The target is Dirigent protein 5 from Arabidopsis thaliana.

Target sequence: ARKPSKSQPKPCKNFVLYYHDIMFGVDDVQNATSAAVTNPPGLGNFKFGKLVIFDDPMTIDKNFQSEPVARAQGFYFYDMKNDYNAWFAYTLVFNSTQHKGTLNIMGADLMMVQSRDLSVVGGTGDFFMSRGIVTFETDTFEGAKYFRVKMDIKLYECY

Starting binder: SDDRDKILAKARELIAEAENGGDTEEIEDALFFVDIFTRQKGLADDEEVREALEELREALERR

Every structure and outcome here is a computed prediction, and none is a measurement.

## Design 1: Phe33 and Ile36

In the binder, glutamine in place of Phe33 and valine in place of Ile36 are predicted to leave binding about unchanged. On helix 2, Gln33 keeps the ring's contact with target Met23 but loses Phe141 and Ala144, while Val36 still meets target Tyr84 and Met111. Both positions seem to accept less bulk. The starting binder remains the incumbent, the best design so far.

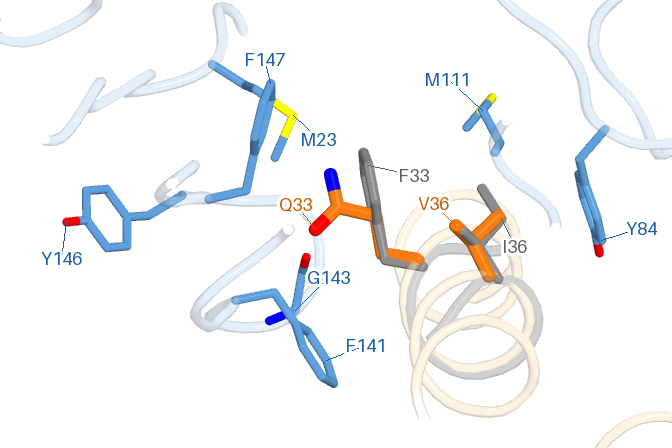
Glutamine in place of Phe33 and valine in place of Ile36, with old side chains gray, new ones orange and target residues, including Met23, Tyr84 and Phe141, blue. Throughout, dashed lines are the polar contacts of just the one model drawn; a bond that most other predictions lack is treated as absent in the text.

## Design 2: Asp29 and Phe37

Phenylalanine in place of Asp29 and serine in place of Phe37, both on helix 2, are predicted to diminish binding. Position 29 trades a salt bridge to target Lys47 for nonpolar contact with Met23 and Ala144. Phe37 lay against target Thr138 and Phe141, whereas serine only grazes Phe141. Either loss could be responsible, and neither mutation is kept.

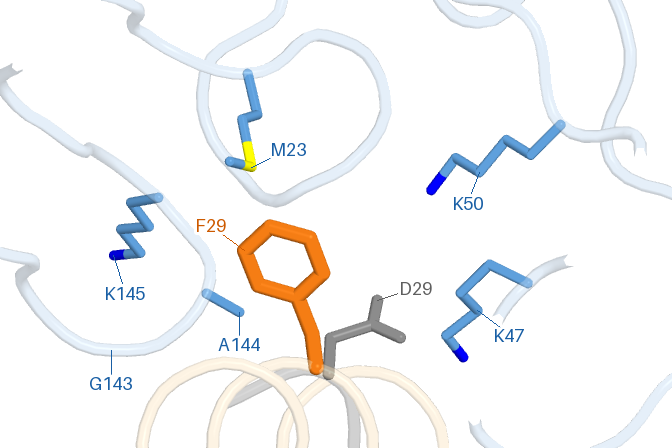
Phenylalanine in place of Asp29, near target Met23, Lys47 and Ala144.

## Design 3: Ala30 and Phe32

With leucine in place of Ala30 and tryptophan in place of Phe32, predicted binding diminishes, so the incumbent stays. Leu30 touches target Ala144 as well as Gly143. Trp32 gains target Met111 and a hydrogen bond to the Asn45 backbone but loses Phe46. Other binder residues shed contacts too, suggesting that the added bulk shifts helix 2.

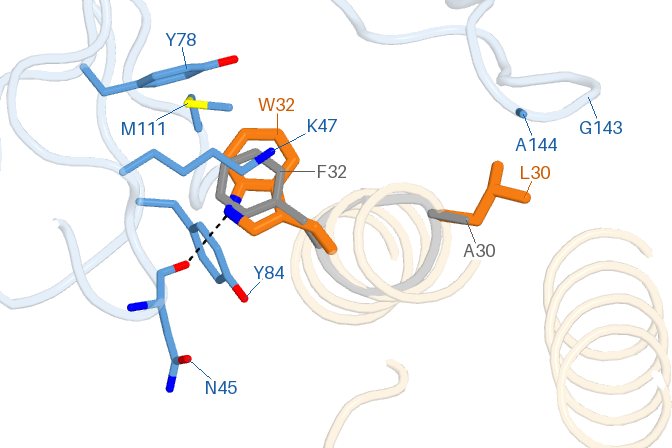
Tryptophan in place of Phe32 and leucine in place of Ala30, near target Asn45, Tyr78 and Gly143.

## Design 4: Val34

Alanine in place of Val34 is predicted to boost binding, giving a new incumbent. Both side chains rest on target Phe141, so the contacts do not explain the gain. Alanine favors helices more than branched valine does, and may steady helix 2.

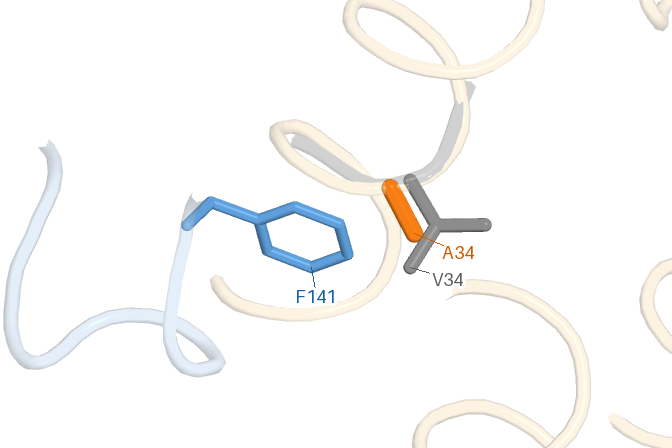
Alanine in place of Val34, beside target Phe141.

## Design 5: Asp29

Tryptophan in place of Asp29 is predicted to diminish binding and is dropped. The ring spreads over target Phe24, Lys47, Lys50 and Tyr78, but the salt bridge to Lys47 disappears, and binder Phe33 and Phe37 lose contacts. Near these lysines, negative charge appears to be worth more than bulk.

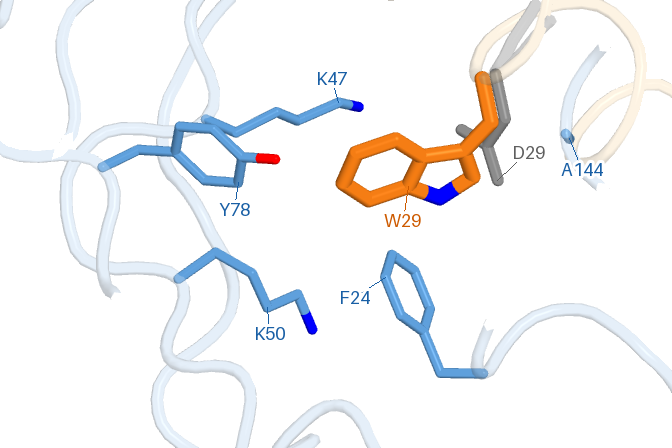
Tryptophan in place of Asp29, among target Phe24, Lys47, Lys50 and Tyr78.

## Design 6: Lys6, Asp35, Arg39 and Arg50

This design puts arginine in place of Lys6, glutamate in place of Asp35, phenylalanine in place of Arg39 and glutamine in place of Arg50. It is predicted to diminish binding and is set aside. Arg6 gains a hydrogen bond to target Thr140, Glu35 preserves one to target Tyr84, and position 50 stays off the interface. Phe39 gives up target Tyr84 and a salt bridge to Asp83, a possible cause that is not isolated here.

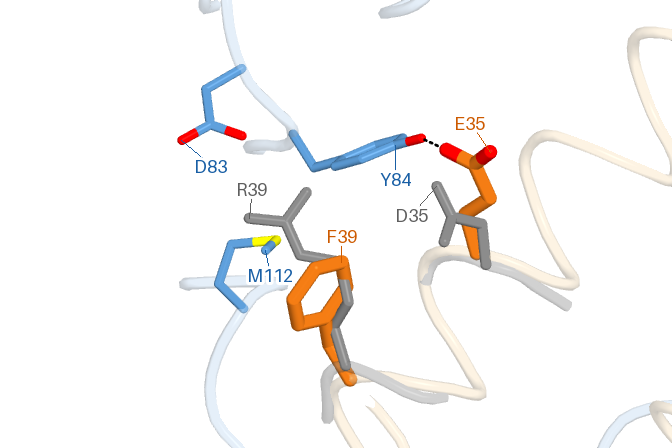
Phenylalanine in place of Arg39 and glutamate in place of Asp35, near target Asp83, Tyr84 and Met112.

## Design 7: Lys10 and Ala30

Glutamate in place of Lys10 and glycine in place of Ala30 are predicted to boost binding greatly. On helix 1, Glu10 keeps target Phe141, adds Glu142 and hydrogen-bonds to the Gly143 backbone. Gly30 only brushes that loop, where alanine leaned on Gly143. Removing the methyl group may let the loop settle against the glutamate, though neither mutation is tested alone. Both join the incumbent.

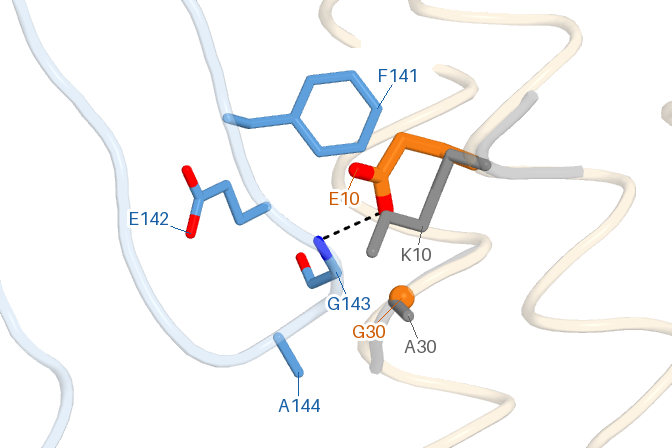
Glutamate in place of Lys10 and glycine in place of Ala30, beside target Phe141 through Ala144.

## Design 8: Glu17 and Arg39

Predicted binding diminishes with glutamine in place of Glu17 and phenylalanine in place of Arg39. Position 17 has no lasting target contact. Phe39 lies against target Tyr84 and Met112 but cannot pair with Asp83, and binder Lys41 loses its salt bridge to target Glu137. The ring may not repay these losses, and the incumbent stands.

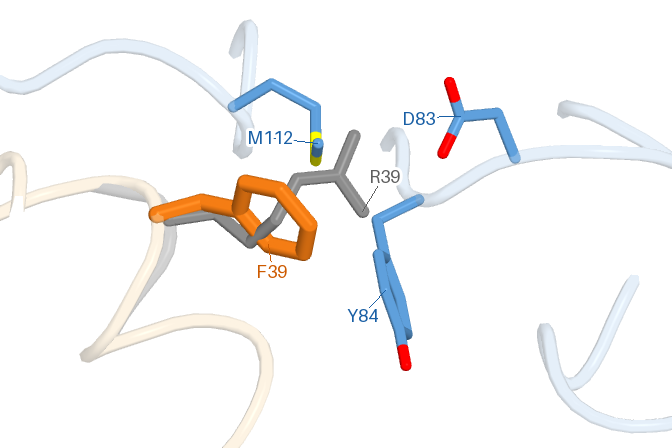
Phenylalanine in place of Arg39, near target Asp83, Tyr84 and Met112.

## Design 9: Lys6, Phe33, Ile36 and Arg39

Isoleucine in place of Lys6, asparagine in place of Phe33, valine in place of Ile36 and leucine in place of Arg39 leave predicted binding about level, and none is kept. Ile6 loses a hydrogen bond to the target's Phe141 backbone, while Asn33 trades target Met23 and Ala144 for one to the Gly143 backbone. Val36 keeps its partners, and Leu39 exchanges target Asp83 for Tyr84. Gains and losses may cancel.

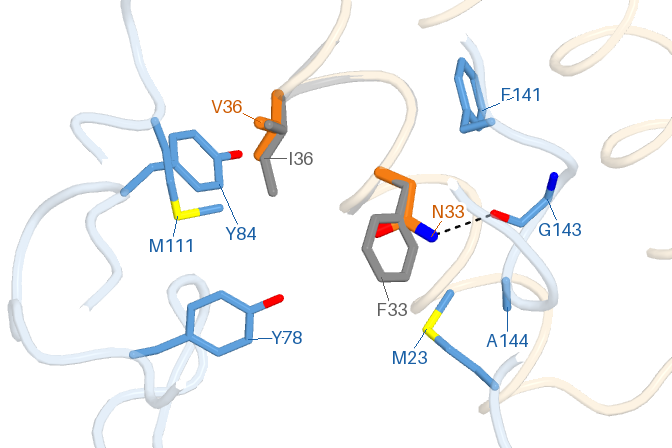
Asparagine in place of Phe33 and valine in place of Ile36, near target Tyr84, Phe141 and Gly143.

## Design 10: Ile36

Valine in place of Ile36, alone, is predicted to make little difference, so the incumbent stays. The shorter side chain still reaches target Tyr84 and Met111 and adds Met112. This nonpolar patch seems to suit either branched residue.

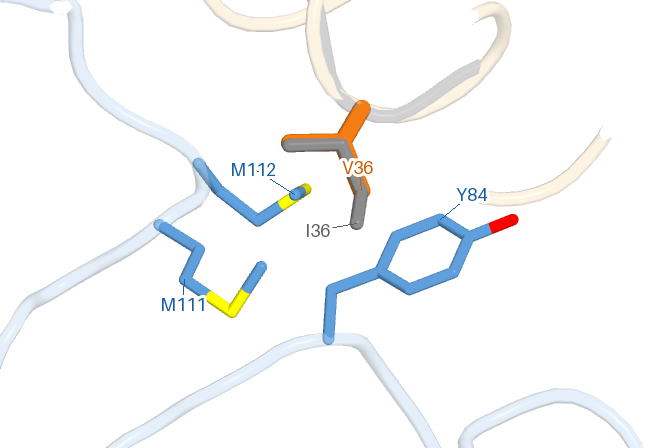
Valine in place of Ile36, beside target Tyr84, Met111 and Met112.

## Design 11: Asp5, Glu26, Arg39 and Val49

With glutamate in place of Asp5, isoleucine in place of Glu26, leucine in place of Arg39 and isoleucine in place of Val49, predicted binding hardly moves. Positions 5 and 49 lie off the interface, and Ile26 only skims the target. Leu39 again swaps the salt bridge to target Asp83 for contact with Tyr84, suggesting that the bridge is dispensable. Nothing carries forward.

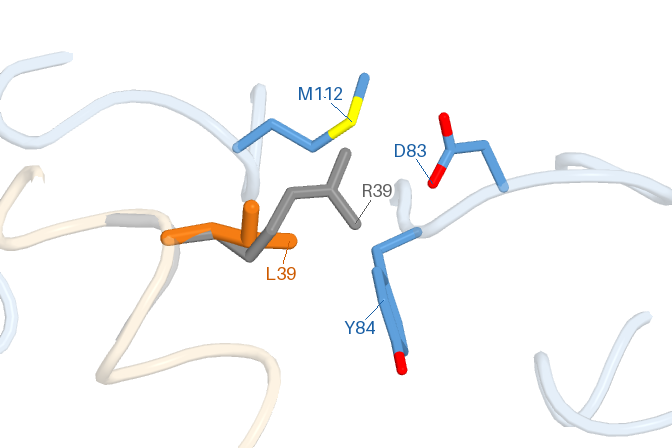
Leucine in place of Arg39, near target Asp83, Tyr84 and Met112.

## Design 12: Phe33 and Arg39

Asparagine in place of Phe33 and leucine in place of Arg39 are predicted to be roughly neutral, and the incumbent holds. Leu39 behaves as before. Asn33 retains target Phe141, and its hydrogen bond to the Gly143 backbone may offset the lost contact with Met23 and Ala144.

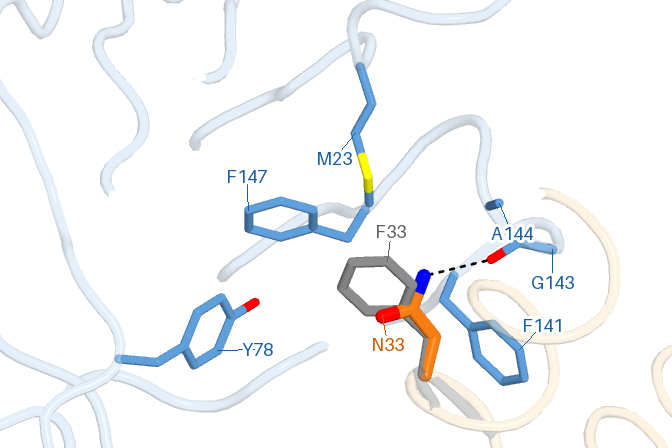
Asparagine in place of Phe33, near target Met23, Phe141 and Gly143.

## Design 13: Lys6, Asp29, Asp35 and Arg39

Isoleucine in place of Lys6, glutamate in place of Asp29, valine in place of Asp35 and leucine in place of Arg39 leave predicted binding much the same. The longer Glu29 pairs with target Lys50 as well as Lys47. However, Ile6, Val35 and Leu39 give up polar links to target Phe141, Tyr84 and Asp83, respectively, perhaps balancing that gain. The incumbent is unchanged.

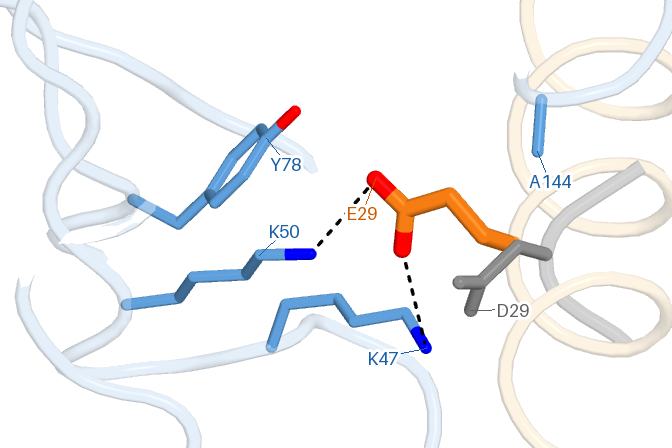
Glutamate in place of Asp29, near target Lys47 and Lys50.

## Design 14: Lys6, Ile36, Arg39 and Glu47

Isoleucine in place of Lys6, valine in place of Ile36, leucine in place of Arg39 and proline in place of Glu47 are predicted to boost binding slightly, and all are kept. Ile6 trades its hydrogen bond for a seat on target Thr140 and Phe141, and Val36 holds its contacts. Leu39 moves from target Asp83 and Met112 to Tyr84, from which binder Asp35 slips away. Pro47, on helix 3, makes no stable target contact. The source of the gain is unclear.

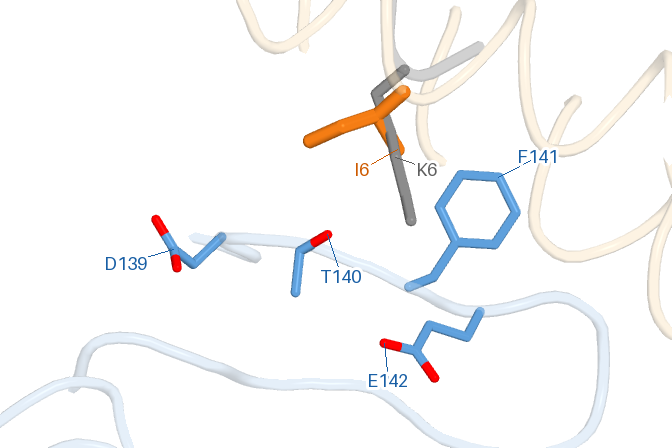
Isoleucine in place of Lys6, beside target Thr140 and Phe141.

## Design 15: Asp23 and Asp35

Asparagine in place of Asp23 and valine in place of Asp35 have little predicted effect and are not kept. Position 23 sits in a binder loop off the interface. Val35 rests on target Tyr84, which aspartate now only grazes, but this seems insufficient here.

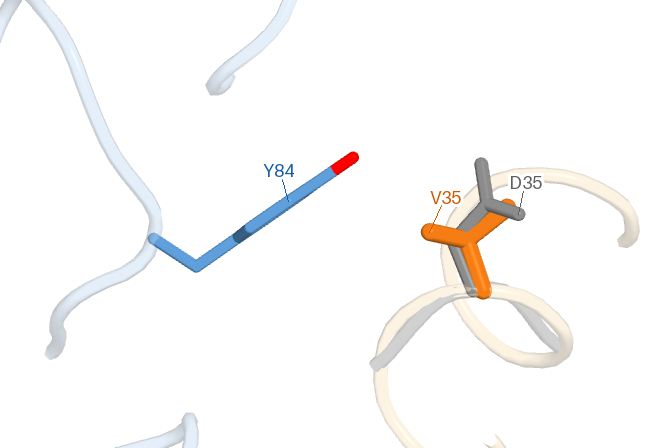
Valine in place of Asp35, beside target Tyr84.

## Design 16: Asp29 and Asp35

Glutamate in place of Asp29, with valine in place of Asp35, is predicted to boost binding slightly, and both are adopted. Val35 again meets target Tyr84. Glu29 keeps the salt bridge to target Lys47, adds one to Lys50 and touches Ala144. Comparison with Design 15 suggests that glutamate's reach helps, though it may need the valine.

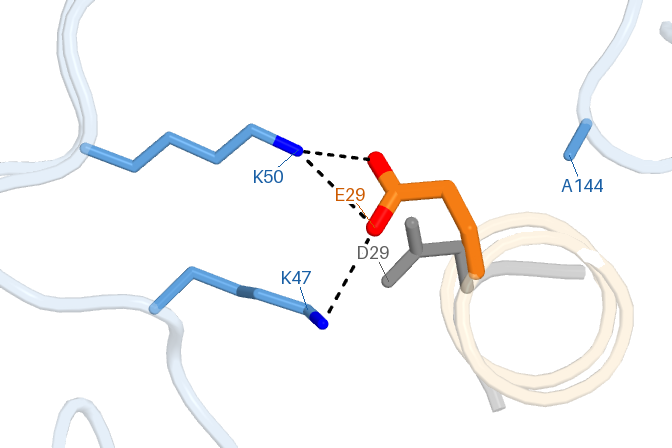
Glutamate in place of Asp29, near target Lys47, Lys50 and Ala144.

## What the predictions favor

Design 16 is the best overall and is predicted to bind far better than the starting binder.

Final sequence: SDDRDIILAEARELIAEAENGGDTEEIEEGLFFAVVFTLQKGLADDPEVREALEELREALERR

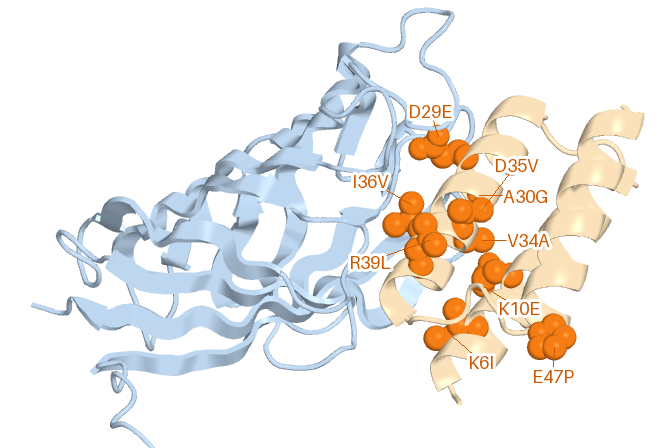
The final complex, with the target pale blue, the binder pale orange and side chains that differ from the start as orange spheres.

The predictions favor a largely nonpolar face on binder helix 2. Phe32 lies among target Phe46, Tyr78, Tyr84 and Met111, and modest aliphatic residues at 35, 36 and 39 surround Tyr84. Binder Ile6, Phe33, Ala34 and Phe37 gather around target Phe141, although position 33 also tolerates an amide.

Polar contacts border this face. An acid at binder position 29 pairs with target Lys47 and Lys50, Gln40 hydrogen-bonds to target Thr138 and the Met111 backbone, and Lys41 pairs with target Glu137. The clearest predicted gains come from alanine at 34 and, above all, glutamate at 10 together with glycine at 30, beside the target's Gly143 loop.

The predictions disfavor an aromatic ring at binder position 29. Phenylalanine at 39, serine at 37, and leucine at 30 with tryptophan at 32 also look best avoided, although each appears only alongside other mutations.